The site on this DUF4202 domain-containing protein from Flavobacteriales poses a mixed chemical problem. Its largely helical surface is rich in arginine and lysine, yet aromatic and aliphatic side chains lie among those charges, so a binder has to cover greasy surface without stranding polar groups.

Target sequence: MKPTRFETAIALIDKVNSEDVNTYQVAGMAYPKELLYSQRMTRKLLQFEPNASKALQIAARAQHICRWRIPRDEYPMDRVGYLKWREILKKMHADLTTEILKQVDYDAEYIDRIRNIILKKRIKKMKNHKP

Starting minibinder, 81 residues: GESYEEEAEELENADSFEEKDRILKRFARRYLESEDEEEIEEFLRVFKRFLSKIFSNPESQTSFFLFLLDDAMEEEEEEEE

This is the structural model for those sequences.
């Protein structure tokens, strides 16, 4: 049975995150930290909404892709440095995910949808809303 | 520990966006770390009720939920400094 485009995209994201040199111990076994994070986020998303769109599932899986490649300590250990690090990471996650989605032939409009989710462009409306 | 229903009441009574944001992030962090089915069911009931007051469609609710979980994790990283 041939994997779908979605399944191929997820597998590529997982393959990259499986290279995380940082590990988390689960029952005495070491697992790549960002792989576990991405799998946990996917599980929690689907617990919340079993019918979550494929775009949201891709975003959940990819939003920390390759996070370890830009270590926190390469930036000043203060709030300004933390915020700069966060912005660089967000752009890297979005750009790398974009390249993966192109590799599996998603179109530009669909890629932009996922990119905007990863860059958190819609969160601004909620933070500015006063109920 | 405090139940999710008690935290939902705290959220509804919060007077500022900053207080609501702090409560939401604490809420999300507990959920992200939880493996207890009863806690998960309670969280889902409470949080979906809250989000349905703001968003009418499931895609918007789910998108905000995803942002909140990740944003809560990012704030935790800053606090470790």
């Amino acid at each position: 049975m041939k994997p779908t485009r979605f399944e191929t995209a997820i597998a590529l994201i997982d393959k990259v995150n499986s290279e995380d040199v940082n590990t988390y111990q689960v029952a005495g076994m070491a697992y790549p930290k960002e792989l576990l994070y991405s799998q946990r986020m996917t599980r929690k998303l689907l617990q919340f909404e079993p019918n979550a769109s494929k775009a949201l599932q891709i975003a959940a899986r990819a939003q920390h892709i390759c996070r370890w490649r830009i270590p926190r300590d390469e930036y000043p250990m203060d709030r300004v440095g933390y915020l700069k690090w966060r912005e660089i990471l967000k752009k890297m996650h979005a750009d790398l995910t974009t390249e993966i989605l192109k590799q599996v032939d998603y179109d530009a409009e669909y890629i932009d949808r996922i990119r905007n989710i990863i860059l958190k462009k819609r969160i601004k409306k909620m933070k500015n809303h006063k109920p | 520990g405090e139940s999710y229903e008690e935290e939902a009441e705290e959220l509804e009574n919060a007077d500022s966006f900053e207080e609501k944001d702090r409560i939401l992030k604490r809420f999300a962090r507990r959920y992200l770390e939880s493996e207890d089915e009863e806690e998960i069911e309670e969280f889902l009931r409470v949080f979906k009720r809250f989000l349905s007051k703001i968003f009418s469609n499931p895609e918007s609710q789910t998108s905000f939920f995803l942002f909140l979980l990740d944003d809560a994790m990012e704030e935790e990283e800053e606090e470790e400094e």

The structures and binding effects described here all came from a prediction model, and none was measured. Each trial was compared with the reference, the best design up to that point. At the start, the binder's helix 4 ran along the site, while helices 2 and 3 met the target around its K44 and F48.

## Trial 1: positions 59 and 66

E59->T + L66->T was predicted to impair binding severely. In helix 4, E59 had formed a salt bridge with target R113 and a hydrogen bond with target S53, and threonine kept neither. L66 had rested against target A59 and A60, whereas the smaller, more polar T66 touched target L56. Either change could have been costly.

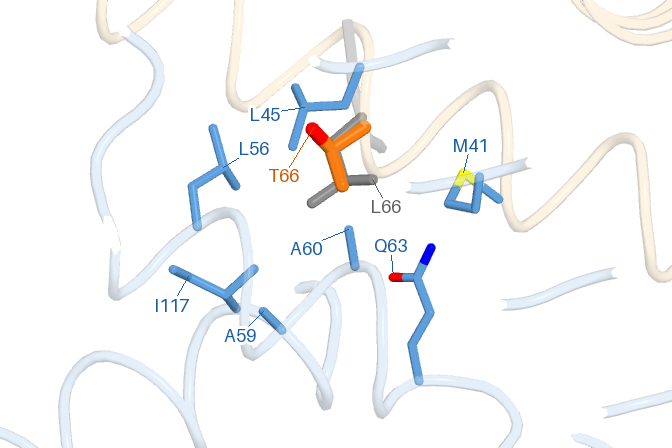
L66->T near target L56, A59 and A60, with the old side chain gray, the new one orange and target residues blue. Throughout, dashed lines are the polar contacts of just the one model drawn; the text counts only contacts that most of the models share.

## Trial 2: position 32

L32->W was predicted to improve binding greatly, and became the reference. The leucine in helix 2 had touched only target R40. Tryptophan spread across target Y37, R40 and M41, with a backbone hydrogen bond to R40, and binder E35 gained a salt bridge to the same arginine. A broad indole plausibly suits this patch because it can cover aromatic, methionine and arginine surfaces together.

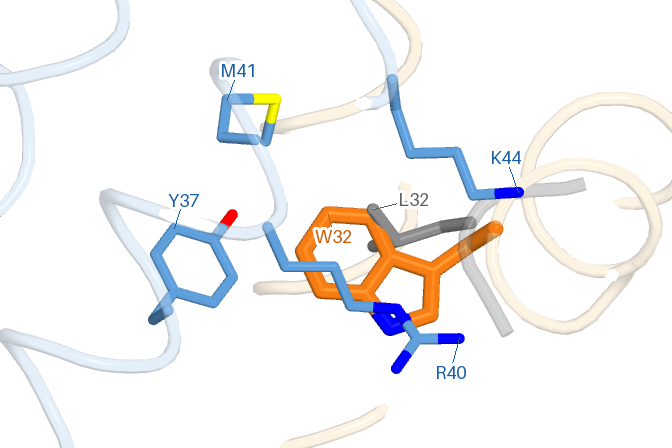
L32->W beside target Y37, R40 and M41.

## Trial 3: positions 48 and 69

With K48->R + L69->F, predicted affinity was much lower. In helix 3, arginine kept the lysine's hold on target F48 and reached the backbone of target Q47, but lost the salt bridge to target E49. F69 met target M41 as leucine had. Binder Y31, W32 and E35 each lost polar contacts, suggesting that the added bulk unsettled helix 2.

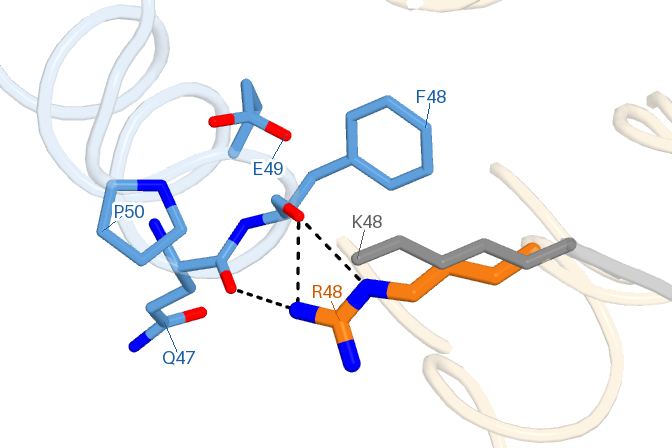
K48->R beside target Q47, F48 and E49.

## Trial 4: positions 24 and 54

L24->N + I54->L was predicted to be tolerated, and the reference stayed. Position 24 in helix 2 had no lasting target contact with either side chain. In helix 3, leucine gave up the isoleucine's contact with target M126, which apparently contributed little.

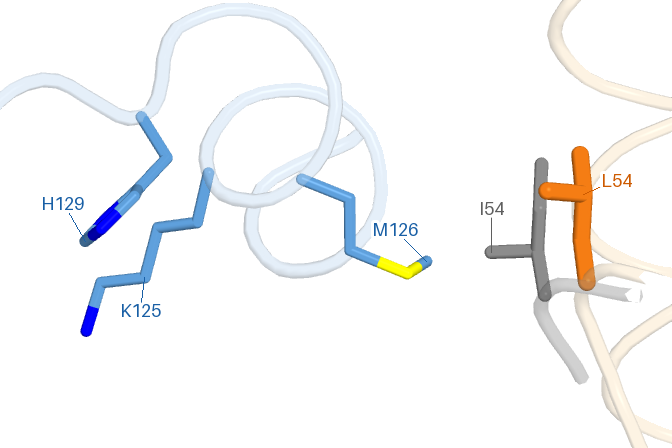
I54->L near target M126.

## Trial 5: positions 32 and 35

W32->T + E35->D was predicted to destabilize the complex strongly. Threonine retained the backbone hydrogen bond to target R40 but no longer covered the patch around it. In the following loop, aspartate, one methylene shorter than glutamate, lost the salt bridges to target R40 and R43. Binder Y31 also lost its hydrogen bonds to target K44 and F48, so the damage spread beyond the replaced residues.

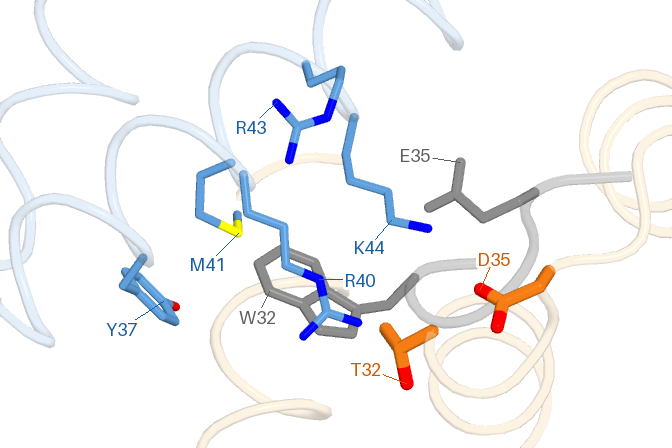
W32->T + E35->D near target Y37, R40, M41 and R43.

## Trial 6: position 77

E77->P left predicted affinity about the same and was not kept. Near the end of helix 4, a salt bridge to target R67 gave way to a proline contact with target Y82. Proline disrupts helices, but perhaps matters less so close to the terminus.

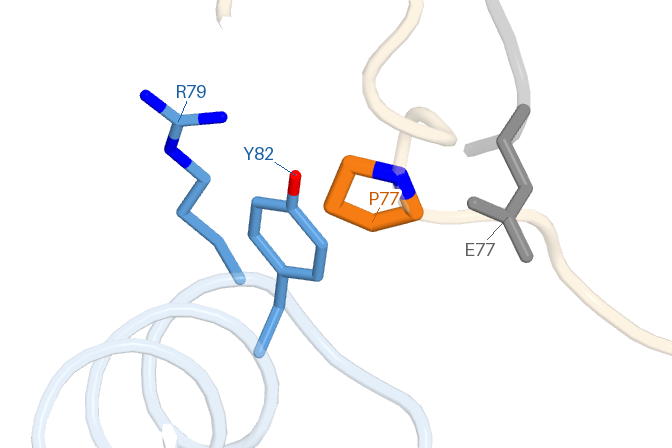
E77->P near target R79 and Y82, with the old binder laid onto the new pose.

## Trial 7: position 43

By the model, F43->V was about as likely to bind as the reference, which stood. Valine no longer reached target F48 from helix 3, and binder F47 also lost touch with it. Binder L44, L51 and F65 remained around that ring, which may have sufficed.

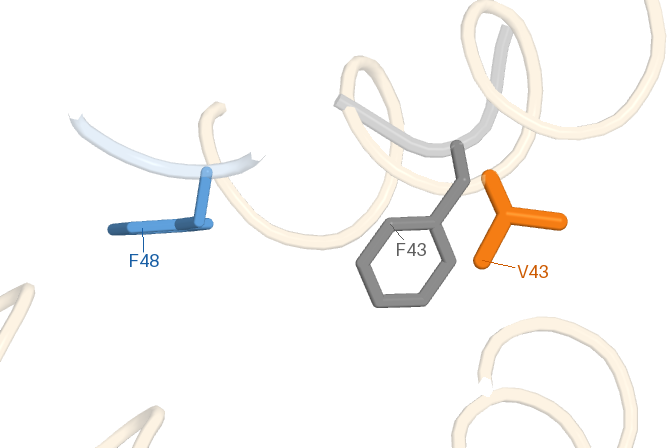
F43->V near target F48.

## Trial 8: positions 59 and 78

E59->R + E78->F made no clear difference to predicted binding and was set aside. R59 traded the glutamate's contacts for a like charge beside target R113. At the tip of helix 4, F78 extended the glutamate's contact with target Y82 to D78 and R79. The effects may have cancelled, or both may have been small.

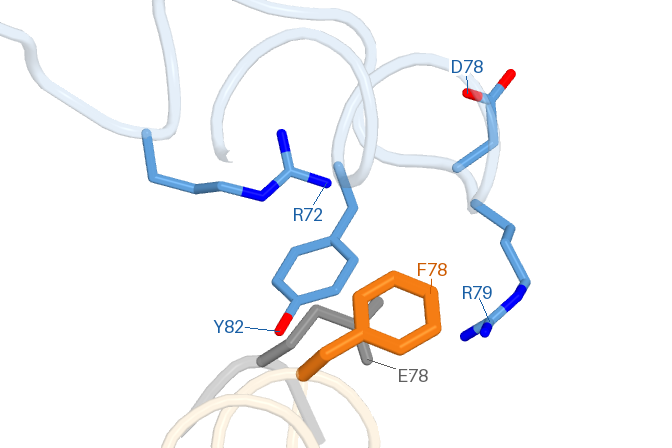
E78->F beside target D78, R79 and Y82.

## Trial 9: position 32

W32->V was predicted to be highly damaging. Like threonine, valine kept the backbone hydrogen bond to target R40 but lost the packing against target Y37, R40 and M41, and binder Y31 again shed hydrogen bonds. This replacement isolated position 32. Since leucine also did much worse than tryptophan, hydrophobicity alone seemed insufficient without a large ring.

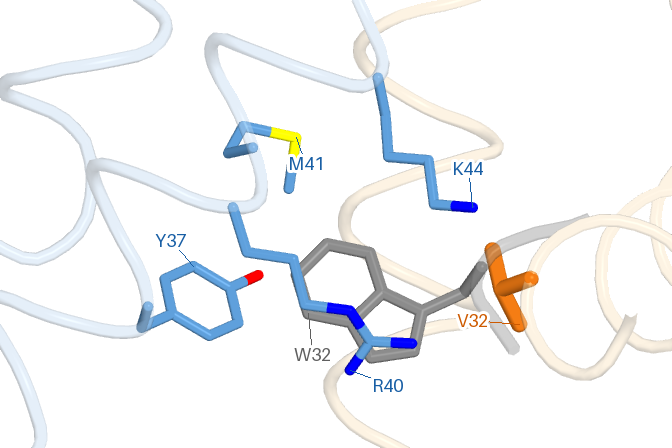
W32->V near target Y37, R40 and M41.

## Trial 10: positions 69 and 75

Predicted affinity was lower for L69->Y + E75->D. In helix 4, Y69 added target K44 to its contact with M41, and D75 hydrogen-bonded to target Y82, which glutamate had only grazed. Binder E74 lost its packing against target H64, but the contacts did not clearly explain the decline.

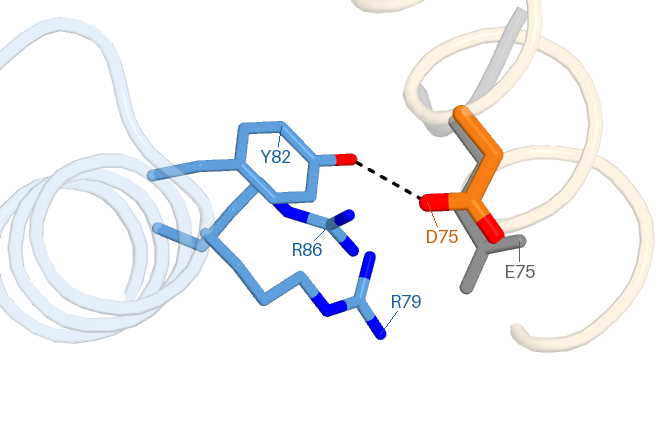
E75->D near target R79, Y82 and R86.

## Trial 11: positions 53 and 74

K53->Q + E74->Y was predicted to stabilize the complex, and both were carried into the new reference. Position 53 in helix 3 stayed clear of the target. In helix 4, E74 had formed salt bridges with target R67 and R86. Tyrosine gave those up but still lay against both arginines and target H64, hydrogen-bonded to R67, and reached target W85 and L89. A phenol suits such a mixed pocket, making Y74 the likelier contributor, although it was not tested alone.

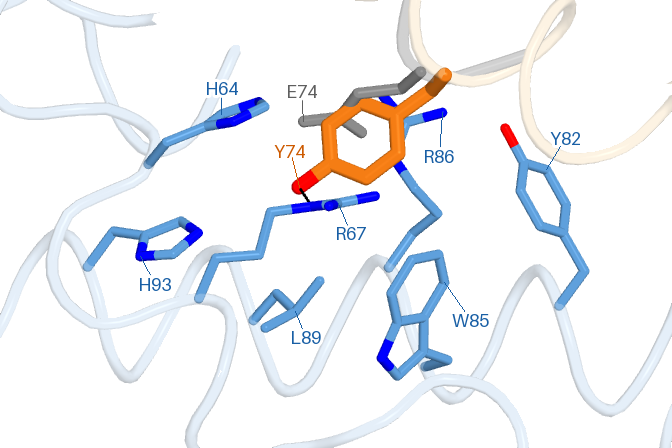
E74->Y among target H64, R67, W85, R86 and L89.

## Trial 12: position 53

Q53->S was predicted to be neutral and was not adopted. Neither side chain engaged the target, so this position seemed indifferent to the length of a polar residue.

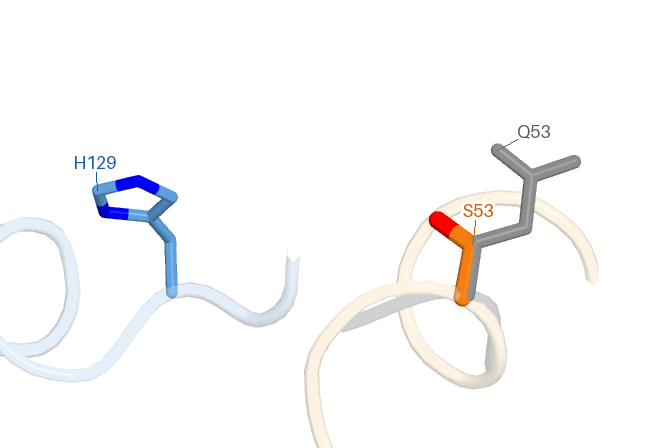
Q53->S with target H129.

## Trial 13: positions 55 and 56

F55->Y + S56->G left predicted binding essentially unchanged, and the reference remained. Both lay in the loop before helix 4, where neither old residue held the target. Tyrosine only brushed target M126 and glycine added no contact.

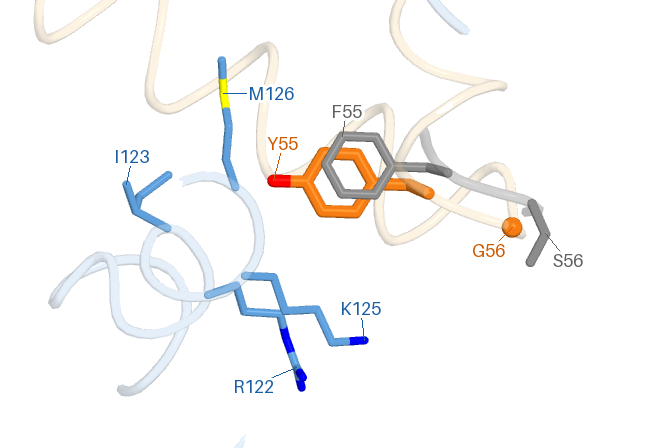
F55->Y + S56->G near target I123 and M126.

## Trial 14: positions 16 and 20

S16->T + K20->E was less likely to bind, by the model. Loop position 16 stayed off the target, while E20 in helix 2 gained a salt bridge to target K130 where lysine had made no contact. Elsewhere, binder K48 lost its salt bridge to target E49, and binder E75 its hydrogen bond to target Y82. Those losses may have outweighed a peripheral ion pair.

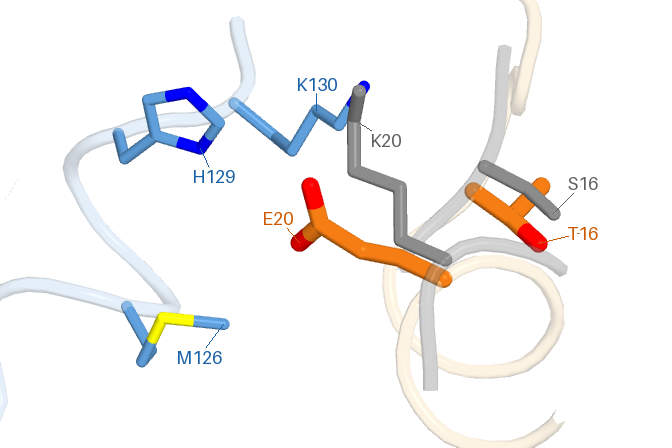
S16->T + K20->E near target H129 and K130.

## Trial 15: position 73

M73->Q was predicted to impair binding. Both side chains lay against target Y37 from helix 4, but an amide is presumably a poorer partner for that ring than a nonpolar thioether. Binder K48 again lost its salt bridge to target E49.

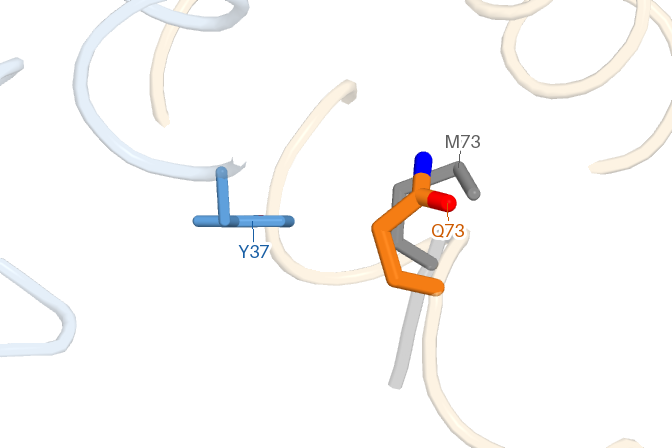
M73->Q beside target Y37.

## Trial 16: position 78

E78->F, this time alone, lowered predicted affinity. Phenylalanine touched target R72, Y82 and W85, but gave up the glutamate's salt bridge to R72, and binder E75 lost its hold on Y82. The reference in trial 8 had lacked those E78 and E75 interactions, which may explain why the same replacement passed there, though it also had a partner then.

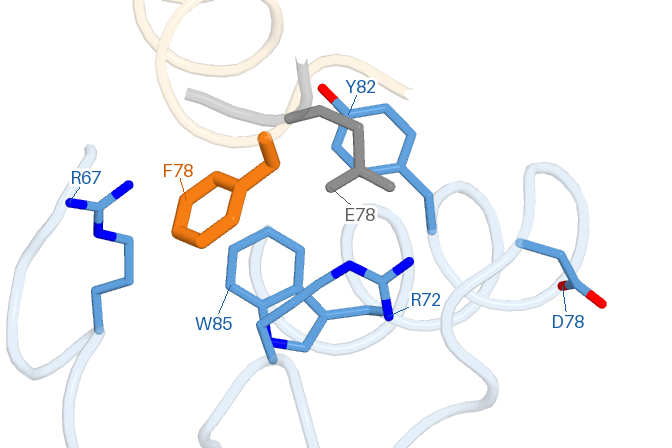
E78->F among target R72, Y82 and W85.

## Trial 17: position 20

K20->N was predicted to destabilize the complex. Asparagine gained a contact with target M126, but binder K48 and E75 lost the same polar links as in trial 14. Lysine may therefore have helped indirectly, although its lack of target contacts left the reason unclear.

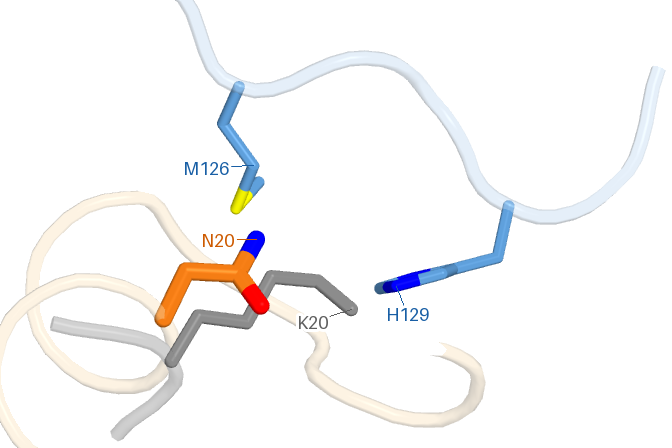
K20->N near target M126 and H129.

## The final design

The best design came from trial 11 and carried L32->W + K53->Q + E74->Y. Its predicted binding was far better than that of the start, and its interface was modelled with confidence.

Final sequence: GESYEEEAEELENADSFEEKDRILKRFARRYWESEDEEEIEEFLRVFKRFLSQIFSNPESQTSFFLFLLDDAMYEEEEEEE

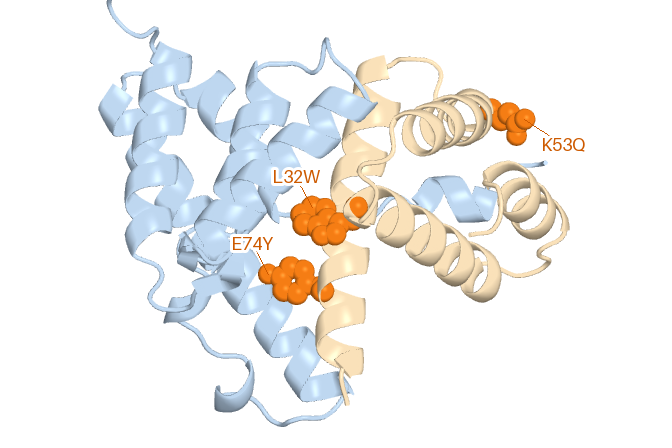
The whole final complex, with the target pale blue, the binder pale orange and side chains that differ from the start as orange spheres.

The predictions favored aromatic side chains at both ends of the binder's interface: most clearly tryptophan at 32, over target Y37, R40 and M41, and probably tyrosine at 74, between the target's arginines and W85. Between them, binder Y31 hydrogen-bonded around target K44, nonpolar residues surrounded target F48, and methionine was preferred to glutamine at 73. The favored design also kept charged partners, with binder E35 meeting target R40 and R43, K48 meeting E49, D70 meeting K120, and E78 meeting R72, though D70 was never varied.

The predictions argued against small residues at binder position 32, glutamine at 73, phenylalanine at 78 once its salt bridge had formed, and replacing K20. Aromatics at 69 and threonine at 66 appeared only in losing pairs, so they remained suspect without being singled out. Binder positions 24, 43, 53 to 56 and 77 tolerated the replacements tried.